# Side-chain swaps in a nanobody modelled against a response regulator

Target, a response regulator from Pseudomonadota (possibly a single domain): MRVLLVDDDPFVRRVIAQELLSDLRIQLEGQAGTLREGRRLLMQHEFDVLMVDIRLGDGSGFELIEEAKKHRSAAE

Starting nanobody: EVQLQASGGGLVQAGGSLRLSCAASGRYFKYMDIAWFRQAPGKEREFVTAINALPGSTSYTDSVKGRFTISRDNAKNTVYLEMNSLKPEDTAVYYCATPKRVVLGPSISLVEYAYWGQGTQVTVSS

Predicted starting complex, target first:
């Protein structure tokens, strides 16, 4: 299961990444600390799961969720 | 901005029923997973039940299975908790909460709840 993780706190993001990788079925395809960087991850990677902090320093994580849904719908 | 408001608590006799509501603000309710927690006097807050936004699945702690039902109404930005066959040990302040992170895709068992409503008191007398 390919995961993208977007969280603006690098320490929290590192802890979450370690917990995710404890499950051998999970591949962490990318990490980002901002909405802008998260958008780049959507364009650069195939993924099954997007985990996004609701509040990011440069915007709302809900925006990234909406954009990811549109990209998935367009690709299908 | 994420804001949650729990309501509907009260005093009931054992065997009775109550319906709690968790109203959420904002246009992104359809992406919000919502959970109910409760805290009895002198005890730690404990998970009761949750409903996911996508795909709408539910989960329950063992002690409430078969008695409590969680549901959501996206048109009203509200999650409901129907509590039946209430017992004195259900007495607690009930809180609704949403995770710090939104997940698109298959569920992952990593949930940290960061946004909490004010609680509503449920008291079940014997």
């Amino acid at each position: 299961m390919r995961v993208l993780l977007v969280d603006d706190d690098p320490f929290v993001r590192r802890v979450i990444a370690q917990e995710l990788l404890s499950d051998l079925r999970i591949q962490l395809e990318g990490q980002a600390g901002t909405l802008r960087e998260g958008r780049r991850l959507l364009m650069q990677h195939e993924f099954d799961v997007l985990m996004v902090d609701i509040r990011l320093g440069d915007g709302s994580g809900f925006e990234l969720i909406e954009e990811a849904k549109k990209h998935r719908s367009a690709a299908e | 901005e994420v804001q949650l408001q729990a309501s509907g608590g009260g005093l009931v006799q054992a065997g009775g029923s109550l319906r709690l509501s968790c109203a959420a603000s904002g246009r992104y309710f359809k992406y919000m997973d919502i959970a109910w927690f409760r805290q009895a006097p002198g005890k730690e807050r404990e998970f009761v039940t949750a409903i996911n936004a996508l795909p709408g699945s539910t989960s329950y702690t063992d002690s409430v299975k078969g008695r409590f039902t969680i549901s959501r109404d996206n048109a009203k930005n509200t999650v409901y908790l129907e509590m039946n066959s209430l017992k004195p040990e259900d007495t607690a302040v009930y809180y609704c909460a949403t995770p710090k992170r939104v997940v698109l895709g298959p569920s992952i068992s990593l949930v940290e709840y960061a946004y909490w409503g004010q609680g509503t008191q449920v008291t079940v007398s014997s």

## The site

In the starting model, the binder's CDR3 ran alongside a target strand, forming backbone hydrogen bonds with target Leu50, Val52 and Ile54. Its side chains met an acidic pair on the target, Asp7 and Asp53, and a hydrophobic patch around Leu20, Val49 and Met51. CDR1 rested against the target helix bearing Phe62 and Glu66.

All structures were predicted, and the binding outcomes were computed from them rather than measured. Each candidate was made from, and compared with, the best design so far, called the template. Numbering is sequential along each chain and follows no antibody scheme.

## CDR3 at the acidic pair and nearby patch

Candidate 1 carried Arg101His/Leu110Ile, and its predicted affinity was higher. Binder Arg101 had formed a salt bridge with target Asp7; histidine made a hydrogen bond there and exchanged contact with target Ile16 for Met51. Binder Ile110 kept target Glu19 and Leu20 and added Ile16 and Met51, although binder Ile108 lost Leu20. This comparison did not separate the swaps, and both entered the template.

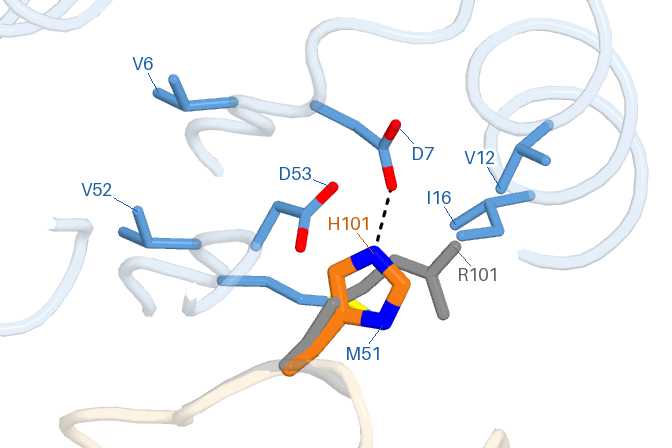
Arg101His, with the old side chain gray, the new one orange and target residues, including Asp7, Met51 and Asp53, blue. Each close-up shows one of several predicted models, with close polar atoms joined by dashes; the text follows the consensus of the predictions, so the two can differ.

Ser109Gly, in candidate 2, was predicted to boost binding and was carried forward. Neither residue made steady contact with the target, but neighboring binder Ile108 regained target Leu20. Glycine's backbone freedom may have let the loop settle against the patch.

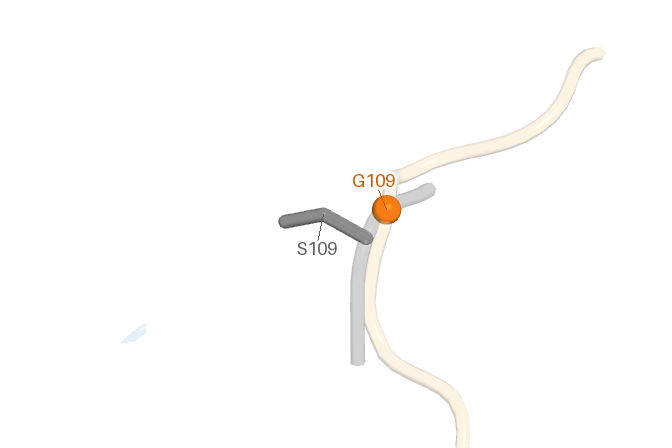
Ser109Gly, with no target residue close enough to draw.

Candidate 3, the reversion His101Arg, was disfavored by the calculation. Arginine recovered the salt bridge to target Asp7 and contact with Ile16, but both it and binder Val103 lost target Met51. Histidine was thus preferred in its own right, perhaps because its compact ring could serve Asp7 and Met51 together.

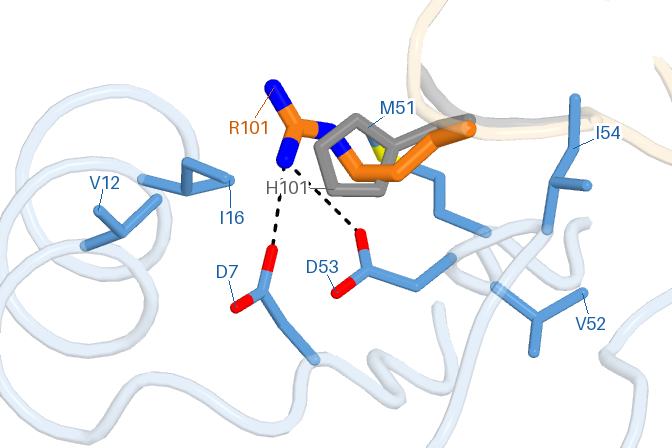
His101Arg beside target Asp7, Ile16, Met51 and Asp53.

With Lys100Trp, candidate 4 had much lower predicted affinity. In the template, binder Lys100 formed salt bridges with target Asp7 and Asp53 and touched Val12. Tryptophan kept only the backbone hydrogen bond to target Ile54, suggesting that the acidic pair needed a positive partner. Target Glu66 also traded its hydrogen bond with binder Tyr31 for a salt bridge with binder Arg27.

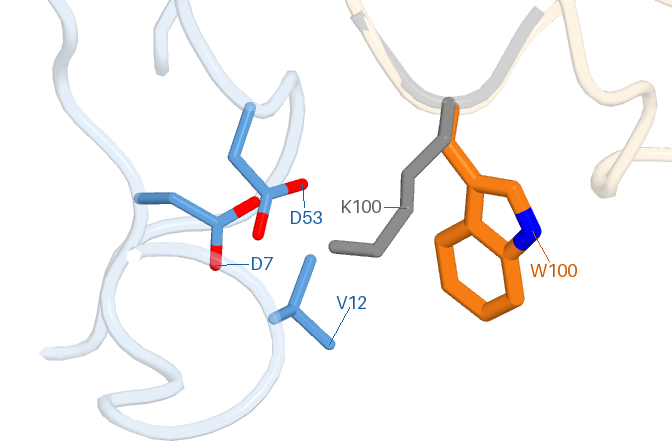
Lys100Trp beside target Asp7, Val12 and Asp53.

Candidate 5 combined Lys100Phe/Ser107Leu, and the predicted effect was strongly negative. The complex could not be modelled reliably, leaving the new contacts unknown. Binder Ser107 had only grazed target Met1, so removal of the lysine's charge was a plausible, unproven cause.

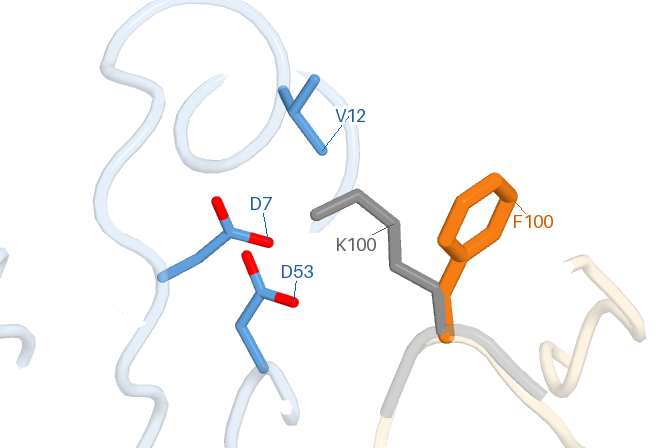
Lys100Phe with target Asp7, Val12 and Asp53.

## Across the helical face and the strands

Tyr28Arg/Ile108Met, in candidate 6, was predicted to be severely damaging. In CDR1, Arg28 still touched target Phe62; in CDR3, Met108 kept isoleucine's hydrophobic partners and added target Val3. However, binder Tyr31 lost its hydrogen bond to target Glu66, and binder Pro106 lost target Val49. These indirect losses may have contributed, but neither swap could be singled out.

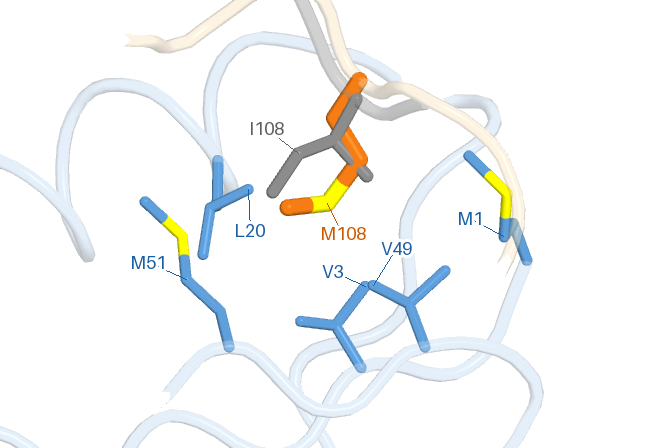
Ile108Met among target Val3, Leu20, Val49 and Met51.

Candidate 7 introduced Leu54Tyr in CDR2, which was predicted to be tolerated, leaving the template unchanged. The leucine had merely brushed target Lys69, and tyrosine found no steady partner, consistent with a peripheral position.

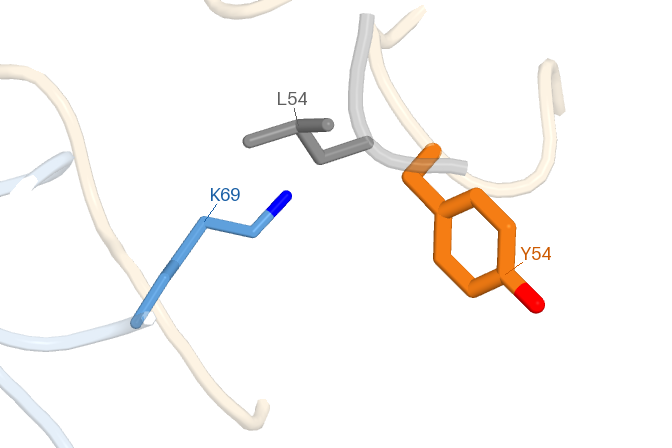
Leu54Tyr near target Lys69.

For candidate 8, Tyr28His/Pro106Tyr, predicted affinity was lower. Binder His28 stayed against target Phe62, and binder Tyr106 added target Asp48 to proline's partners, Met1 and Val49. As with the earlier replacement of Tyr28, binder Tyr31 lost its hydrogen bond, hinting that Tyr28 helped to position CDR1.

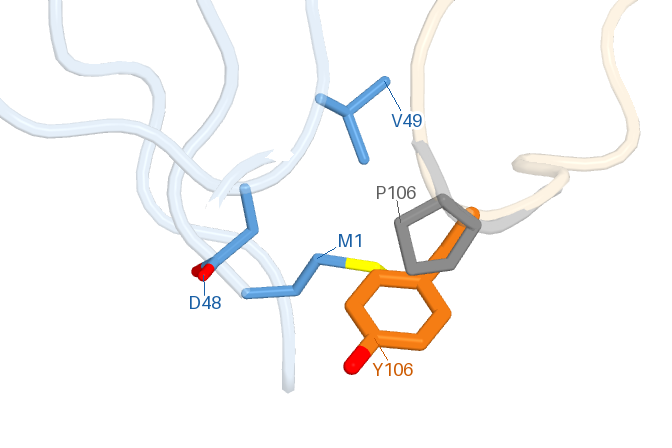
Pro106Tyr beside target Met1, Asp48 and Val49.

His101Lys, in candidate 9, was predicted to diminish binding sharply. The new lysine formed salt bridges with target Asp7 and Asp53, while binder Lys100 lost both and binder Tyr31 lost its bond to target Glu66. The adjacent lysines apparently competed for the same carboxylates, so the added charge displaced an existing interaction.

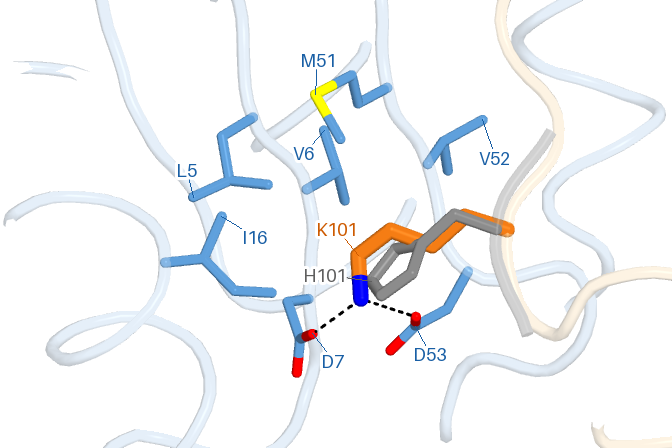
His101Lys beside target Asp7, Met51 and Asp53.

Candidate 10 paired Pro106Leu/Ile110Leu, with a negative predicted effect. Binder Leu106 kept target Met1 but lost Val49. Binder Ile110, by then touching target Leu20 and Met51, gave way to a leucine touching Glu19 and Leu20. Thinner coverage of the hydrophobic patch probably outweighed a new salt bridge between binder Arg27 and target Glu66.

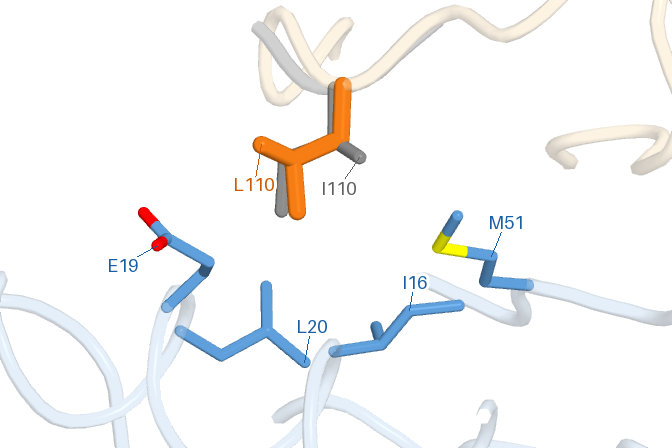
Ile110Leu near target Ile16, Glu19, Leu20 and Met51.

His101Phe/Ile110Trp, in candidate 11, was strongly disfavored by the calculation. Phenylalanine lay against target Asp7 but could not hydrogen-bond to it. Tryptophan left target Leu20 and Met51 and only skimmed Glu19, while binder Val103 also lost Met51. The missing polar bond, excess bulk or both may have been responsible.

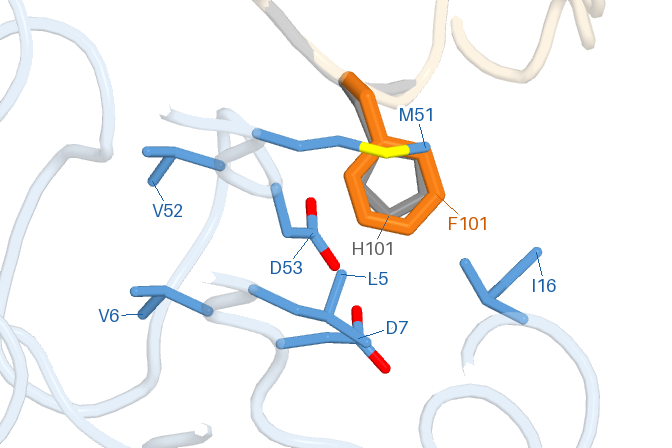
His101Phe among target Asp7, Ile16, Met51 and Asp53.

Candidate 12 carried Met32Gln in CDR1; the predicted effect was neutral, and the swap was not retained. Glutamine, similar in length but more polar, touched target Phe62 as methionine had.

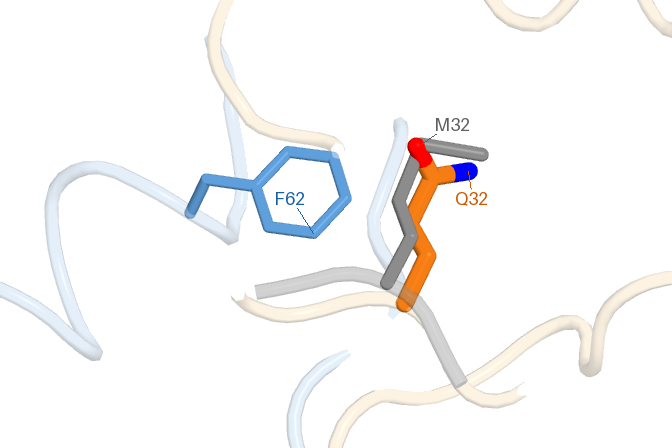
Met32Gln beside target Phe62.

With Pro99His/Gly105Ala, candidate 13 had far lower predicted affinity. Binder Pro99 had made only glancing contact with target Ile54, as had binder Gly105 with target Asp48 and Arg72. No dependable model emerged to explain the result, although replacing proline and glycine could have altered the shape of CDR3.

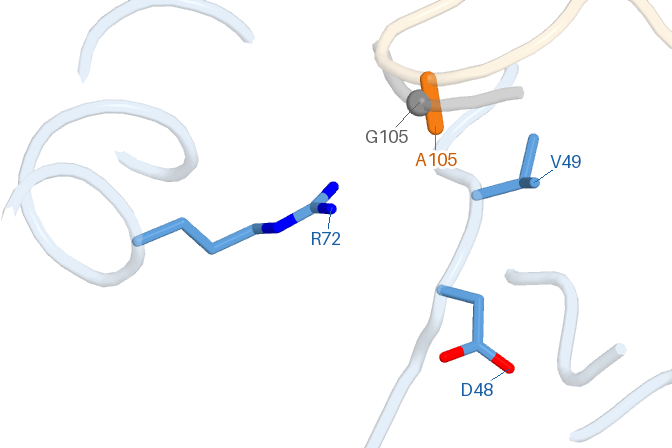
Gly105Ala with target Asp48, Val49 and Arg72.

## The hydrophobic patch and the binder's tyrosines

Ser107Pro/Ile108Pro, in candidate 14, was predicted to be damaging. Binder Pro107 had no steady partner, while Pro108 retained target Leu20, Val49 and Met51. On either side, binder Pro106 lost Val49 and binder Ile110 lost Leu20 and Met51. Consecutive prolines may have stiffened the loop in a less complementary shape.

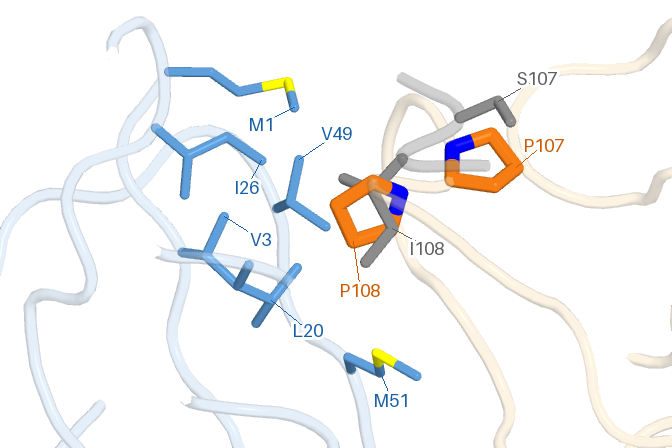
Ser107Pro/Ile108Pro near target Met1, Leu20, Val49 and Met51.

Candidate 15, Tyr31Ile/Tyr115Phe, was predicted to diminish binding. Binder Ile31 remained on the target helix but lacked tyrosine's contact with Lys69 and hydrogen bond to Glu66. Binder Phe115 kept target Ile54 and Arg55. Elsewhere, binder Lys100 fitted less closely against target Asp53, and binder Ile108 lost target Met51. The direct losses pointed to position 31, although it was not tested alone.

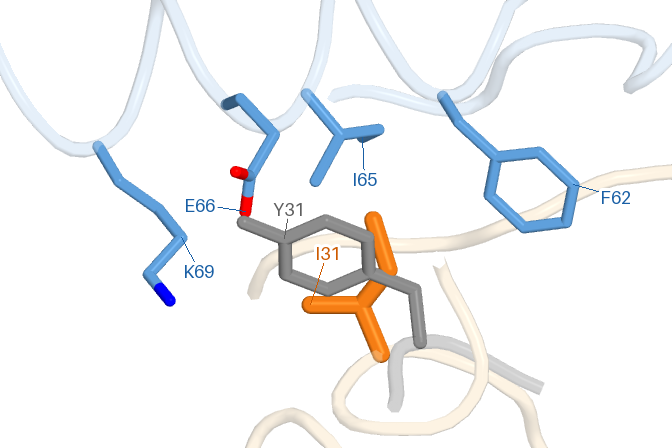
Tyr31Ile against target Phe62, Ile65, Glu66 and Lys69.

Val103Arg/Val111Ile, in candidate 16, was predicted to be advantageous, and both swaps joined the template. Binder position 103 shifted its contact from target Met51 to Val49 without forming a salt bridge, and position 111 had no steady contact before or after. Binder Arg27 gained a salt bridge to target Glu66, and binder Val102 and Ile108 gained side-chain contacts with target Val52 and Ile26, respectively, while binder Pro106 lost Val49. The benefit may therefore have come from a broader resettling of the interface.

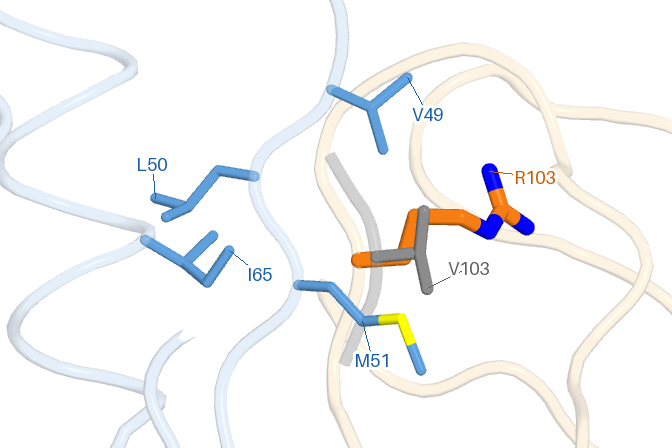
Val103Arg near target Val49, Leu50, Met51 and Ile65.

Candidate 17 carried Gly105Ser/Ile110Leu, and predicted affinity was much lower. Serine, like glycine, made only marginal contacts. Leucine gained a backbone hydrogen bond and contact with target Glu19 but gave up Leu20 and Met51. Binder Arg103 moved from target Val49 to Met51, and binder Ile108 lost target Ile26. Leucine's drift toward Glu19 echoed candidate 10, though losing glycine's flexibility could also have mattered.

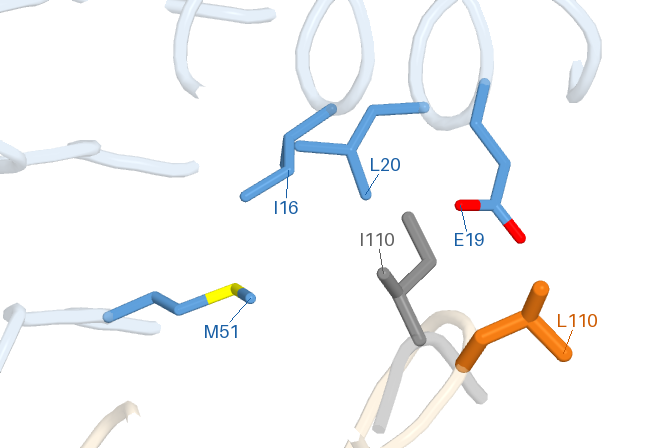
Ile110Leu beside target Ile16, Glu19, Leu20 and Met51.

## The whole interface

The best design was candidate 16: EVQLQASGGGLVQAGGSLRLSCAASGRYFKYMDIAWFRQAPGKEREFVTAINALPGSTSYTDSVKGRFTISRDNAKNTVYLEMNSLKPEDTAVYYCATPKHVRLGPSIGIIEYAYWGQGTQVTVSS

It carried Arg101His/Val103Arg/Ser109Gly/Leu110Ile/Val111Ile, all in CDR3. Its predicted affinity was far higher than that of the starting nanobody, and its interface was modelled with confidence.

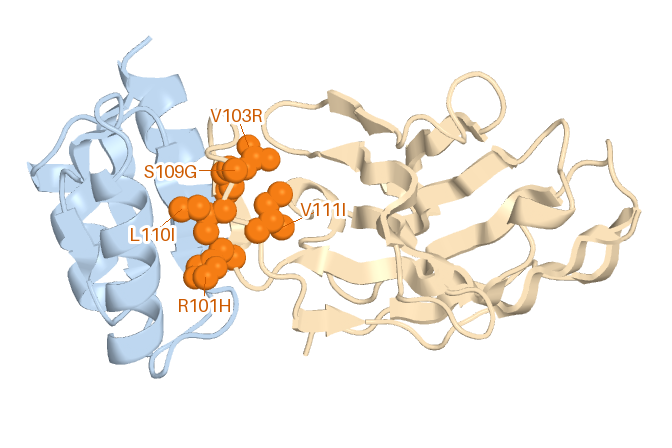
The final complex, with the target pale blue, the binder pale orange and side chains that differ from the start as orange spheres.

The predictions favored a binder whose Lys100, Val102 and Leu104 paired with the target backbone. At the target's acidic pair, they preferred a positive lysine at binder position 100 beside a compact, hydrogen-bonding histidine at 101. The hydrophobic patch was best served by branched aliphatic side chains, binder Ile108 and Ile110, with flexible Gly109 between them; Arg103 and Ile111 were favored as a pair. Binder Tyr28 and Tyr31 supplied aromatic contact with the target's Phe62 helix, Tyr31 adding a hydrogen bond, while Tyr115 covered target Ile54 and Arg55.

The calculation disfavored aromatics at binder position 100 and long cationic side chains at 101. On the weaker evidence of paired swaps, it also disfavored leucine or tryptophan at 110, consecutive prolines at 107 and 108, and replacement of binder Tyr28, Tyr31, Pro99, Gly105 or Pro106.